Q: The target is a Rieske domain-containing protein from Sphingopyxis macrogoltabida, and the site has one very distinctive residue: the only tryptophan in the target chain. The binder is a nanobody. What are the starting sequences?
Target: MTERAMSGEESASATWHSVVDCSAVDSGEAYGAEINGQQIVIFHTEEGFFCTGNLCTHGEAMLSDGLLDGCIVECPLHFAQFDVRTGEALSSPAFIPVSSYPTRIVDEKVEILMPS
Starting binder: QVQLQESGGGLVQAGGSLRLSCAASGRIFAIVLSGWYRQAPGKERELVATINNVGTTNYADSVRGRFTIARDNAKNTVYLQMNSLNPEDTAVYYCNAYISEPGRLYANEYWGQGTQVTVSS

Computed backbone of the complex, before any changes:
Amino acid sequence: MTERAMSGEESASATWHSVVDCSAVDSGEAYGAEINGQQIVIFHTEEGFFCTGNLCTHGEAMLSDGLLDGCIVECPLHFAQFDVRTGEALSSPAFIPVSSYPTRIVDEKVEILMPS
Amino acid sequence: QVQLQESGGGLVQAGGSLRLSCAASGRIFAIVLSGWYRQAPGKERELVATINNVGTTNYADSVRGRFTIARDNAKNTVYLQMNSLNPEDTAVYYCNAYISEPGRLYANEYWGQGTQVTVSS
């Protein structure tokens, strides 16, 4: 059993970042943010909270503006689809996956783990 | 239930190589972030390397250029190739992973049991 309290003096290259209150993102909704210069999006699905990069791999469109259906988000510009649980591109072999970030809930906030 | 199993440790001469493996068993969607940590006797556990779902890597300065982390998503396995080993690399090596899996609201953290690497001069 791993205890988070013992890590108060972290020296790891990855750190947890608070992003948004859980209550601010209802099921079926997404929340875009910028953390450490990275555009990310939190998705609240029936299966849980998941985080990916917010930029569609074709650029200029944000997945936070896309259509979320279950765990599949559709980019609003090019219809590219991604599995929000994994970051995998689903709509064509020509699309590059988006980054995925571990999530957790601490003090009713969604946190993400970002490697430095 | 998800478990991580490390393998590939052992005794090796200075200048030699080893390849560690960390296989995730159970029903999973994906390994979101994985890495290797190590702990030498009398020292704190330290991060060695990480790799995310798109293959972006990060390395501790002490191993950069000598160690390579990689993953095989079809096998749900993460590897650490360790080259040019020296006695200061002697430690127990632990696999760590954040895994997205059915029935969980967020990615859970998992640790392996550890595998000993001993580098003799």
């Amino acid at each position: 059993m791993t205890e988070r309290a013992m890590s108060g003096e972290e020296s790891a290259s990855a750190t947890w970042h608070s992003v948004v209150d859980c209550s601010a993102v209802d099921s079926g909704e997404a929340y875009g943010a910028e953390i450490n210069g990275q555009q990310i999006v939190i998705f609240h699905t029936e299966e849980g909270f998941f985080c990916t990069g917010n930029l569609c791999t074709h650029g200029e469109a944000m997945l936070s503006d896309g259509l979320l259906d279950g765990c599949i988000v559709e980019c609003p510009l090019h219809f590219a689809q991604f599995d929000v649980r994994t970051g995998e591109a689903l709509s064509s072999p020509a699309f590059i996956p988006v980054s995925s970030y571990p999530t957790r809930i601490v003090d009713e906030k969604v946190e993400i783990l970002m490697p430095s | 239930q998800v478990q991580l199993q490390e393998s590939g440790g052992g005794l090796v001469q200075a200048g030699g190589s080893l390849r560690l493996s960390c296989a995730a068993s159970g029903r999973i969607f994906a390994i979101v972030l994985s890495g290797w940590y190590r702990q030498a006797p009398g020292k704190e556990r330290e991060l060695v390397a990480t790799i995310n779902n798109v293959g972006t890597t990060n390395y501790a300065d002490s191993v950069r250029g000598r160690f390579t982390i990689a993953r095989d998503n079809a096998k749900n396995t993460v590897y650490l190739q360790m080259n040019s080993l020296n006695p200061e690399d002697t430690a127990v090596y632990y696999c760590n992973a954040y895994i997205s899996e059915p029935g969980r609201l967020y990615a859970n953290e998992y640790w392996g049991q550890g595998t000993q690497v001993t580098v003799s001069s």

A: That tryptophan is W16, and in the starting model the binder's Y98, in CDR3, lies against it along with the target's P102 and L113. Numbers simply count along each chain, not by an antibody scheme. Structures and outcomes alike are computed, not measured: each verdict on binding is a prediction that rests on a score for the modelled interface. Each mutant is compared with the parent, the best design so far, and replaces it only by ranking higher.

Q: Take A30T+L33G in CDR1 plus N53Q in CDR2. How does that mutant fare?

A: It ranks far lower than the parent. A30 touches the target's T86, L33 fills a greasy patch of P102, L113 and P115, and N53's side chain hydrogen-bonds to the backbone of T86, V98 and S100. None of the three replacements settles into a reliable position. Glycine has no side chain to fill the patch, which probably hurts, but the three effects can't be separated.

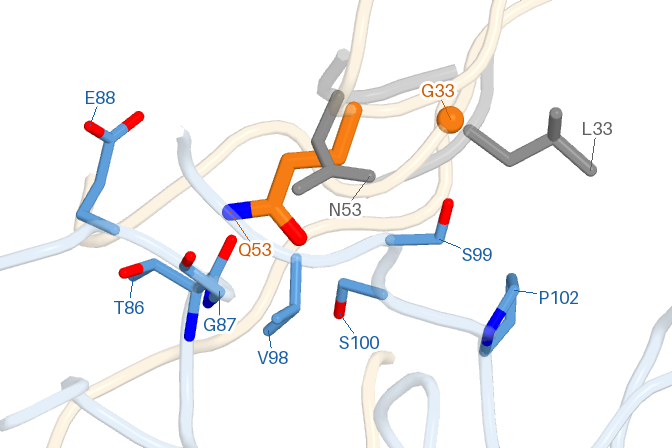
Close-up of N53Q and L33G laid onto the earlier design's pose, with the old side chains gray, the new ones orange and target residues including T86, V98, S100 and P102 blue. Throughout, dashed lines are the polar contacts of just the one model drawn; the text follows the consensus of the predictions, so the two can differ.

Q: And T50R, in CDR2?

A: The calculation disfavors it heavily. T50 makes only slight contact with the target's P115, and the arginine can't be placed with confidence. A likely reason is that a long, charged side chain suits this spot poorly where a small, neutral one sat.

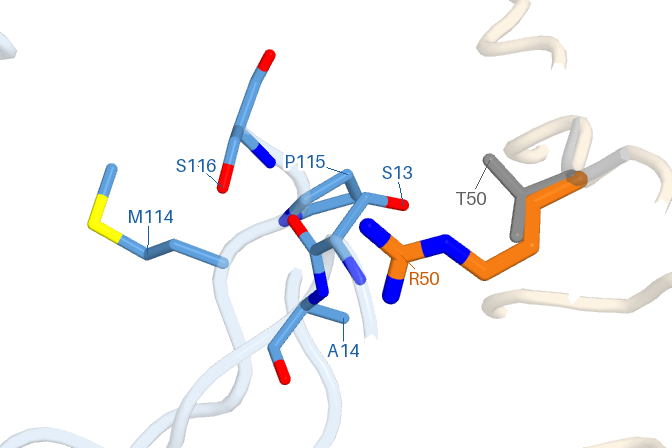
Close-up of T50R laid onto the earlier design's pose, with target residues S13, A14, M114, P115 and S116.

Q: N58D puts a negative charge elsewhere in CDR2. What happens?

A: Nothing much: the mutant ranks level with the parent, which stays. N58 only grazes the target's S13 and S116, and D58 has no lasting contact. With so little at stake, the substitution probably has little to gain or lose.

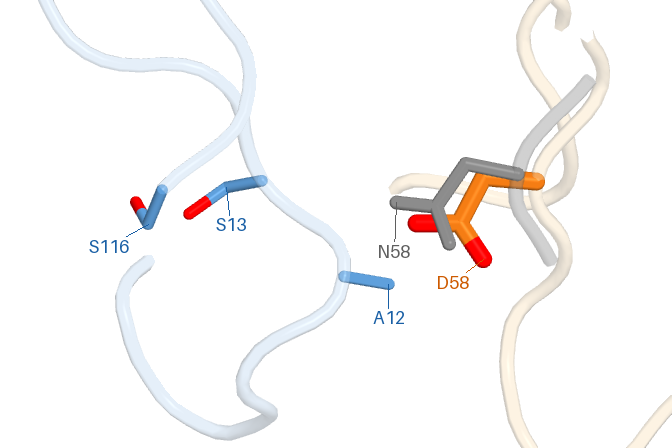
Close-up of N58D with target residues A12, S13 and S116.

Q: What about V54Y, also in CDR2?

A: It ranks far lower. V54 is a compact, greasy side chain resting on the target's P97 and S99, whereas the model finds no dependable place for Y54. The tyrosine is probably too bulky here.

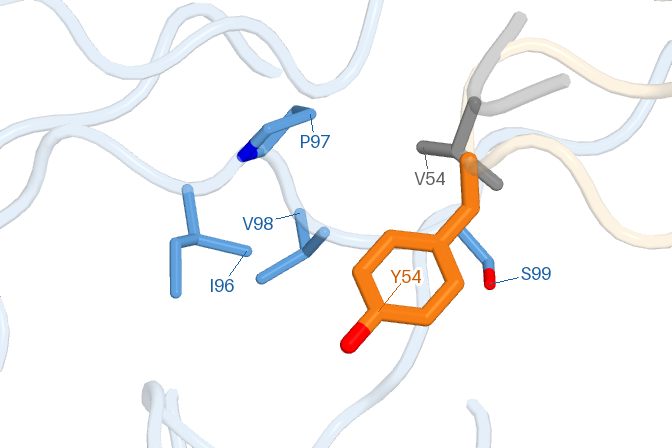
Close-up of V54Y with target residues I96, P97, V98 and S99.

Q: Now F29W+L33M in CDR1 with Y106W in CDR3?

A: This mutant ranks about the same as the parent, so none of its substitutions is kept. W29 holds the target's R85 and adds E47 and F50; M33 keeps P102, L113 and P115; W106 keeps T103, R104 and I105. Each swap preserves a greasy or aromatic character, which may be why the group is tolerated, though individual effects could cancel.

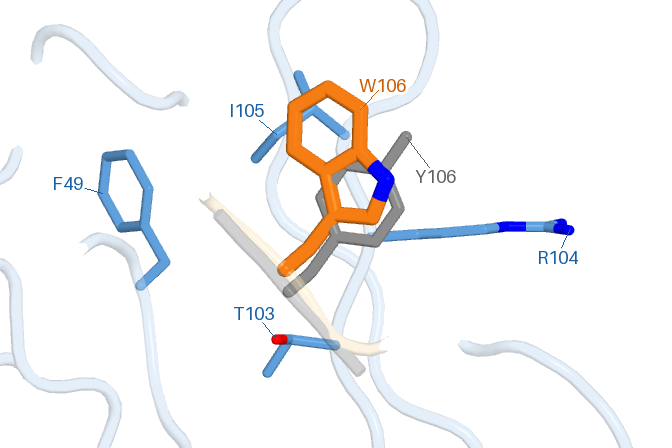
Close-up of Y106W with target residues F49, T103, R104 and I105.

Q: L33V in CDR1, joined by R104F+E109N in CDR3?

A: The mutant is strongly disfavored by the calculation. V33 is greasy but shorter than leucine, so it may fill the patch at the target's P102, L113 and P115 less well. Yet the binder's R104, which lightly meets E47 and F50, changes too, as does E109, which has no lasting contact. All three new side chains are poorly placed, and the blame can't be divided.

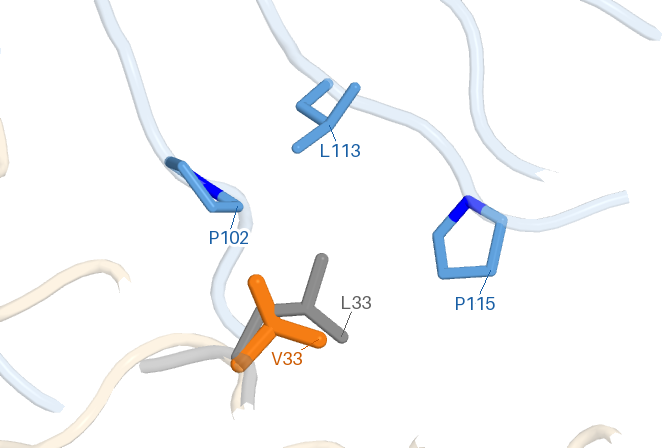
Close-up of L33V laid onto the earlier design's pose, with target residues P102, L113 and P115.

Q: Back to position 50, with T50S?

A: It ranks level with the parent. The slight touch on the target's P115 fades, at no predicted cost. Serine, like threonine, is small, neutral and polar, in contrast to the arginine tried earlier.

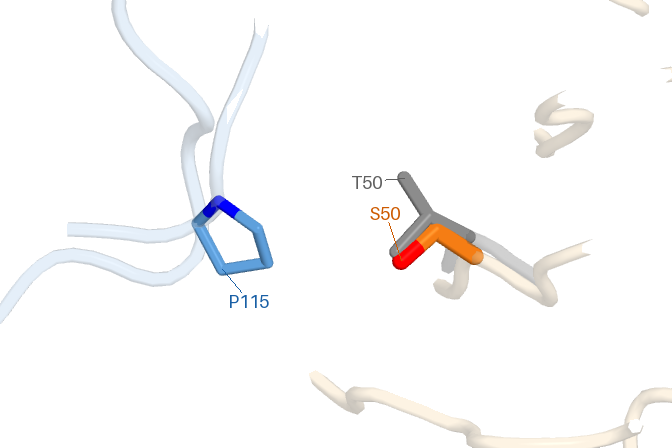
Close-up of T50S with target residue P115.

Q: T56I in CDR2, together with R104A+N108T in CDR3?

A: This mutant ranks far higher and becomes the parent, carrying all three substitutions forward. The contacts don't account for so large a gain: I56 only skims the target's S99, A104 still lightly meets E47 and F50, and position 108 touches nothing before or after. Removing arginine's charge may help, but no mutant tests these substitutions singly.

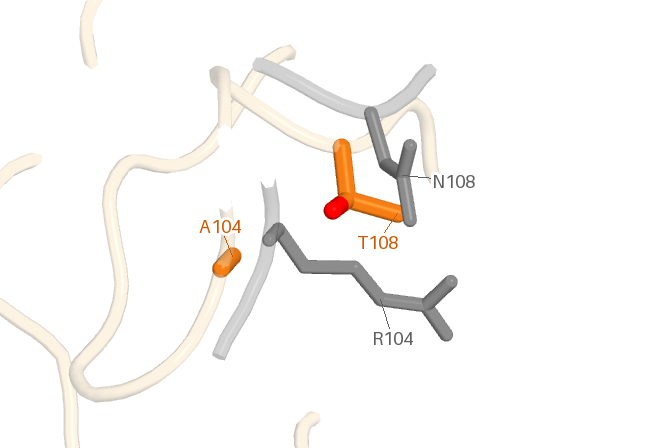
Close-up of R104A and N108T, with no target residue close enough to be drawn.

Q: On that new parent, N53E?

A: It ranks far lower. N53's side chain hydrogen-bonds to the backbone of the target's T86, V98 and S100, and also rests on S99. Glutamate is longer and negatively charged, which probably spoils that fit, and the model can't place it reliably.

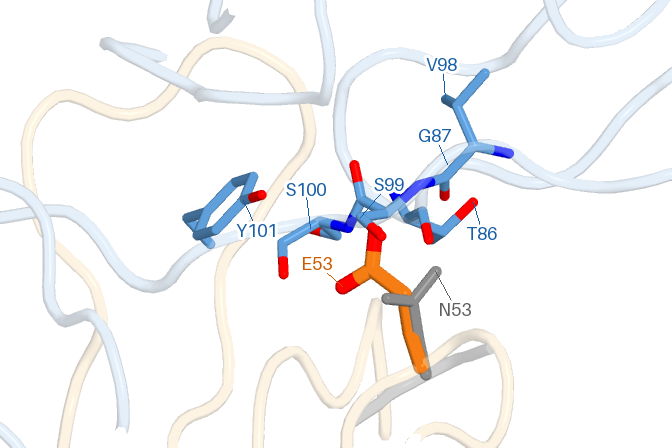
Close-up of N53E laid onto the earlier design's pose, with target residues T86, G87, V98, S99, S100 and Y101.

Q: L33H, in CDR1?

A: A large drop in rank. H33 still meets the target's P102 and L113 but loses P115, and the binder's V54 lets go of V98. Histidine is more polar than leucine, a probable drawback in this greasy patch.

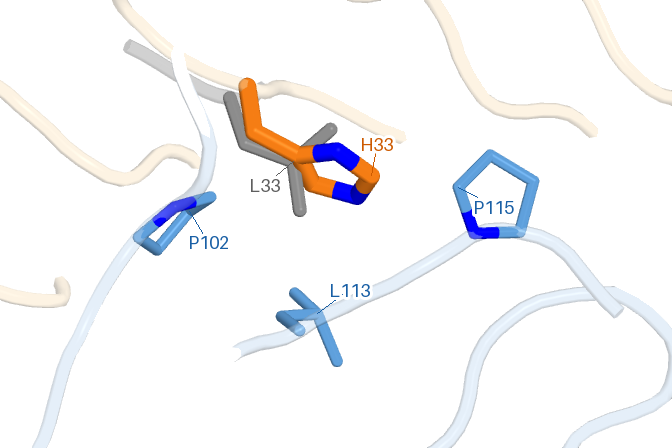
Close-up of L33H with target residues P102, L113 and P115.

Q: S100W, in CDR3?

A: The mutant ranks lower, though not drastically. The parent's S100 lightly touches the target's R85 and T86; W100 lies firmly against F50 and R85. More contact doesn't bring a better prediction, perhaps because so large a side chain is costly to fit here.

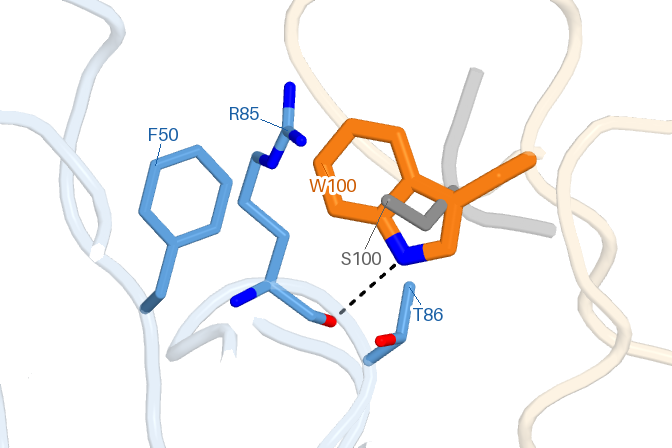
Close-up of S100W with target residues F50, R85 and T86.

Q: Position 33 again, this time with L33Y?

A: It ranks far lower, even though Y33 keeps the target's P102, L113 and P115 and gains A14. The contact list therefore doesn't explain the loss. Tyrosine is bulkier and more polar than leucine, and either trait could be at fault.

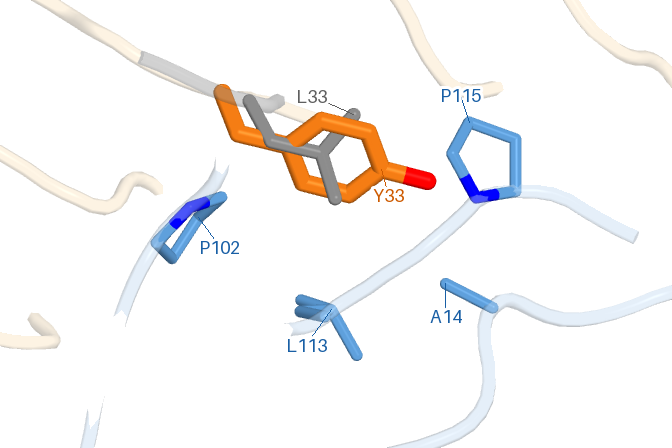
Close-up of L33Y with target residues A14, P102, L113 and P115.

Q: N52D, in CDR2?

A: The calculation disfavors it by a wide margin. Asparagine and aspartate alike only brush the target's S99, so the contacts give no reason. The two are close in size, which makes the added negative charge the natural suspect.

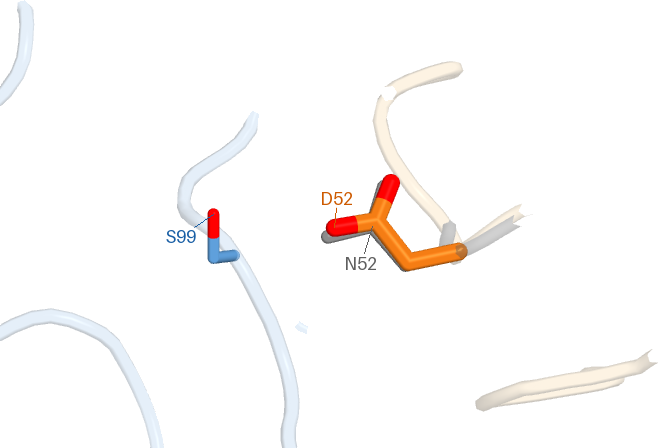
Close-up of N52D with target residue S99.

Q: Y98L, at the CDR3 residue beside the tryptophan?

A: It ranks far lower. Y98 lies against the target's W16, P102 and L113, while L98 has no trustworthy placement. Leucine is greasy but lacks an aromatic ring, so greasiness alone is apparently not enough beside W16.

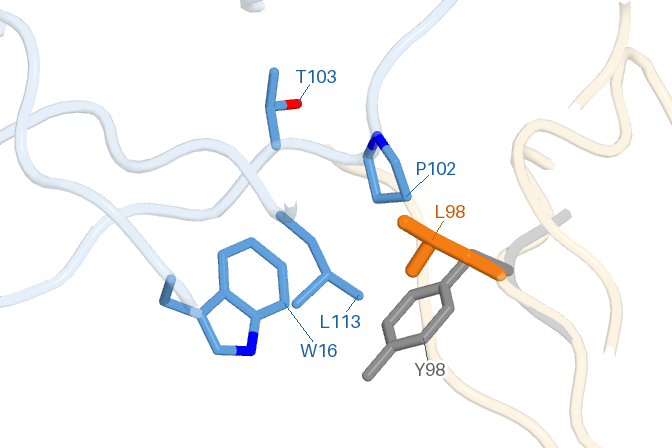
Close-up of Y98L laid onto the earlier design's pose, with target residues W16, P102, T103 and L113.

Q: Y106W was part of an earlier group. How does it do alone on this parent?

A: Far worse than the parent. W106 holds the target's T103 and R104 and even adds I105, so the contacts don't explain the fall. In the earlier group the same substitution came at no net cost, but it had companions there and a different parent. Its effect may depend on its surroundings.

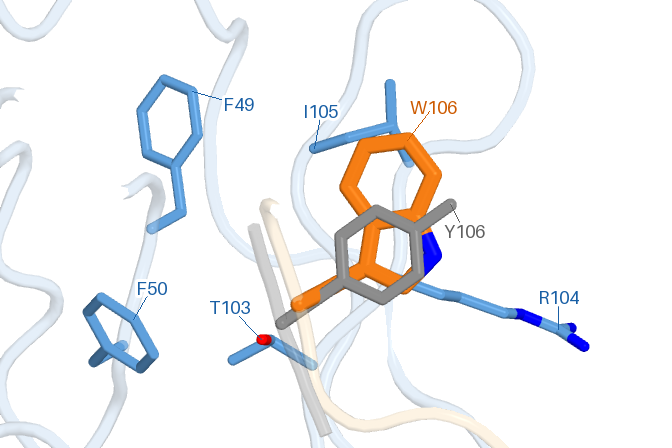
Close-up of Y106W with target residues F49, F50, T103, R104 and I105.

Q: And V54P in CDR2 with Y98E+Y106R in CDR3?

A: This mutant ranks far lower. V54 rests on the target's P97, V98 and S99, Y98 on W16, P102 and L113, and Y106 on T103 and R104; no replacement is confidently placed. Swapping two aromatic side chains for charged ones plausibly hurts, but the group doesn't show which substitution matters most.

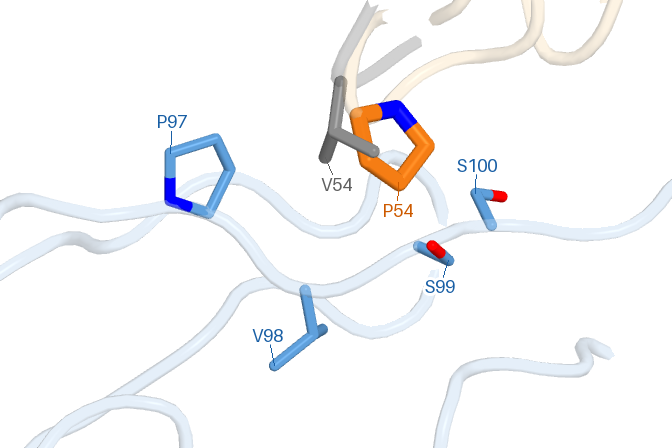
Close-up of V54P laid onto the earlier design's pose, with target residues P97, V98, S99 and S100.

Q: A107I, in CDR3?

A: It ranks far lower. A107 barely meets the target's P102 and T103, whereas I107 turns to F50. Meanwhile the binder's Y98 loses the target's W16, and Y106 loses T103. The larger side chain probably disturbs its neighbors more than its own new contact repays.

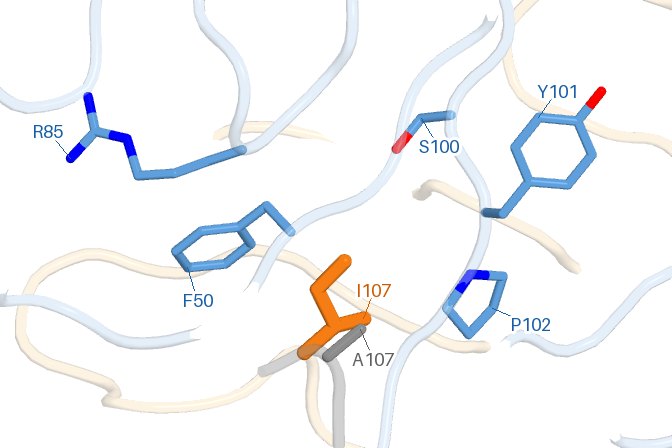
Close-up of A107I with target residues F50, R85, S100, Y101 and P102.

Q: S100H, at the position where tryptophan was tried?

A: The mutant ranks higher and becomes the parent, so H100 is carried forward. It rests on the target's F50, in place of serine's light touch on R85 and T86. Tryptophan reached F50 too, so that contact alone can't be the reason; histidine's smaller size and greater polarity may suit the spot better.

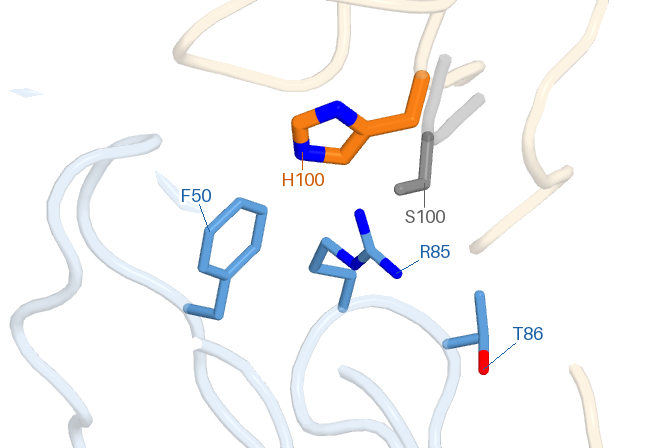
Close-up of S100H with target residues F50, R85 and T86.

Q: And A107D, on the parent that now holds H100?

A: It is favored by the calculation and becomes the parent. A107 had no lasting contact here. D107 hydrogen-bonds to the target's T103 in three ways: backbone to backbone, side chain to backbone, and side chain to side chain. Elsewhere, the binder's N53 gains a hydrogen bond to the target's S100 and L105 a backbone one with F49, while A30 loses T86, V54 loses V98 and L105 loses E47. A small polar side chain beside T103 probably accounts for part of the gain.

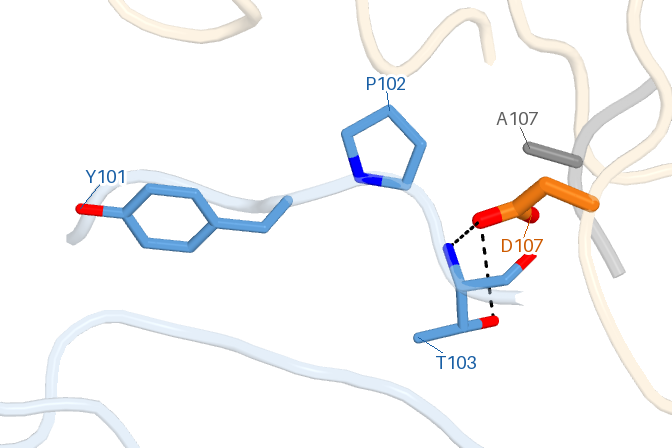
Close-up of A107D with target residues Y101, P102 and T103.

Q: Which design is best overall?

A: This last parent, which is predicted to be far better than the start. It carries T56I+S100H+R104A+A107D+N108T.
Final binder: QVQLQESGGGLVQAGGSLRLSCAASGRIFAIVLSGWYRQAPGKERELVATINNVGITNYADSVRGRFTIARDNAKNTVYLQMNSLNPEDTAVYYCNAYIHEPGALYDTEYWGQGTQVTVSS

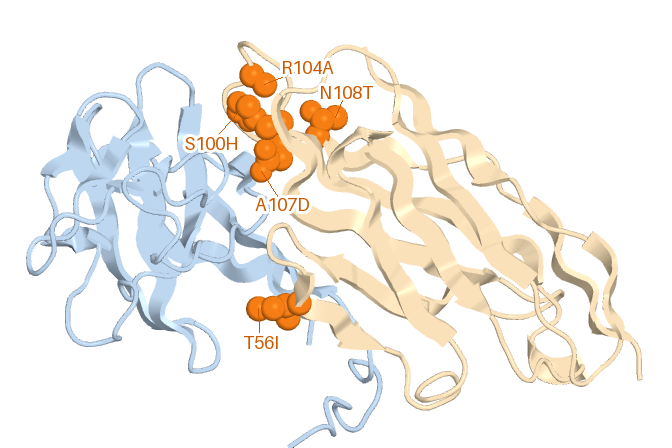
The whole final complex, with the target pale blue, the binder pale orange and the side chains that differ from the start shown as orange spheres.

Q: So what does this target want from a binder?

A: The predictions favor a greasy core with precise polar contacts around it. At binder position 33, leucine serves the target's P102, L113 and P115; histidine and tyrosine fare far worse there, and methionine passes only within a group. Position 98 wants tyrosine against the target's W16, since leucine falls short alone and glutamate does so in company. Position 106 favors tyrosine, with some doubt because tryptophan's result varies. Position 54 favors compact valine over tyrosine.

Position 53 wants asparagine for its hydrogen bonds to the target's T86, V98 and S100, and neighboring N52 is better left uncharged. Position 50 accepts small, neutral threonine or serine, but not arginine. At position 100, histidine is preferred to serine, and serine to tryptophan. Position 107 rewards aspartate facing the target's T103 and penalizes isoleucine.

Negative charge is thus a local matter: helpful at 107, harmless at 58, costly at 52 and 53. The gain from T56I+R104A+N108T belongs to the group until each is tested alone. Above all, the predictions warn against judging by contact alone, since Y33, W100 and W106 all touch the target well and still rank lower on their own.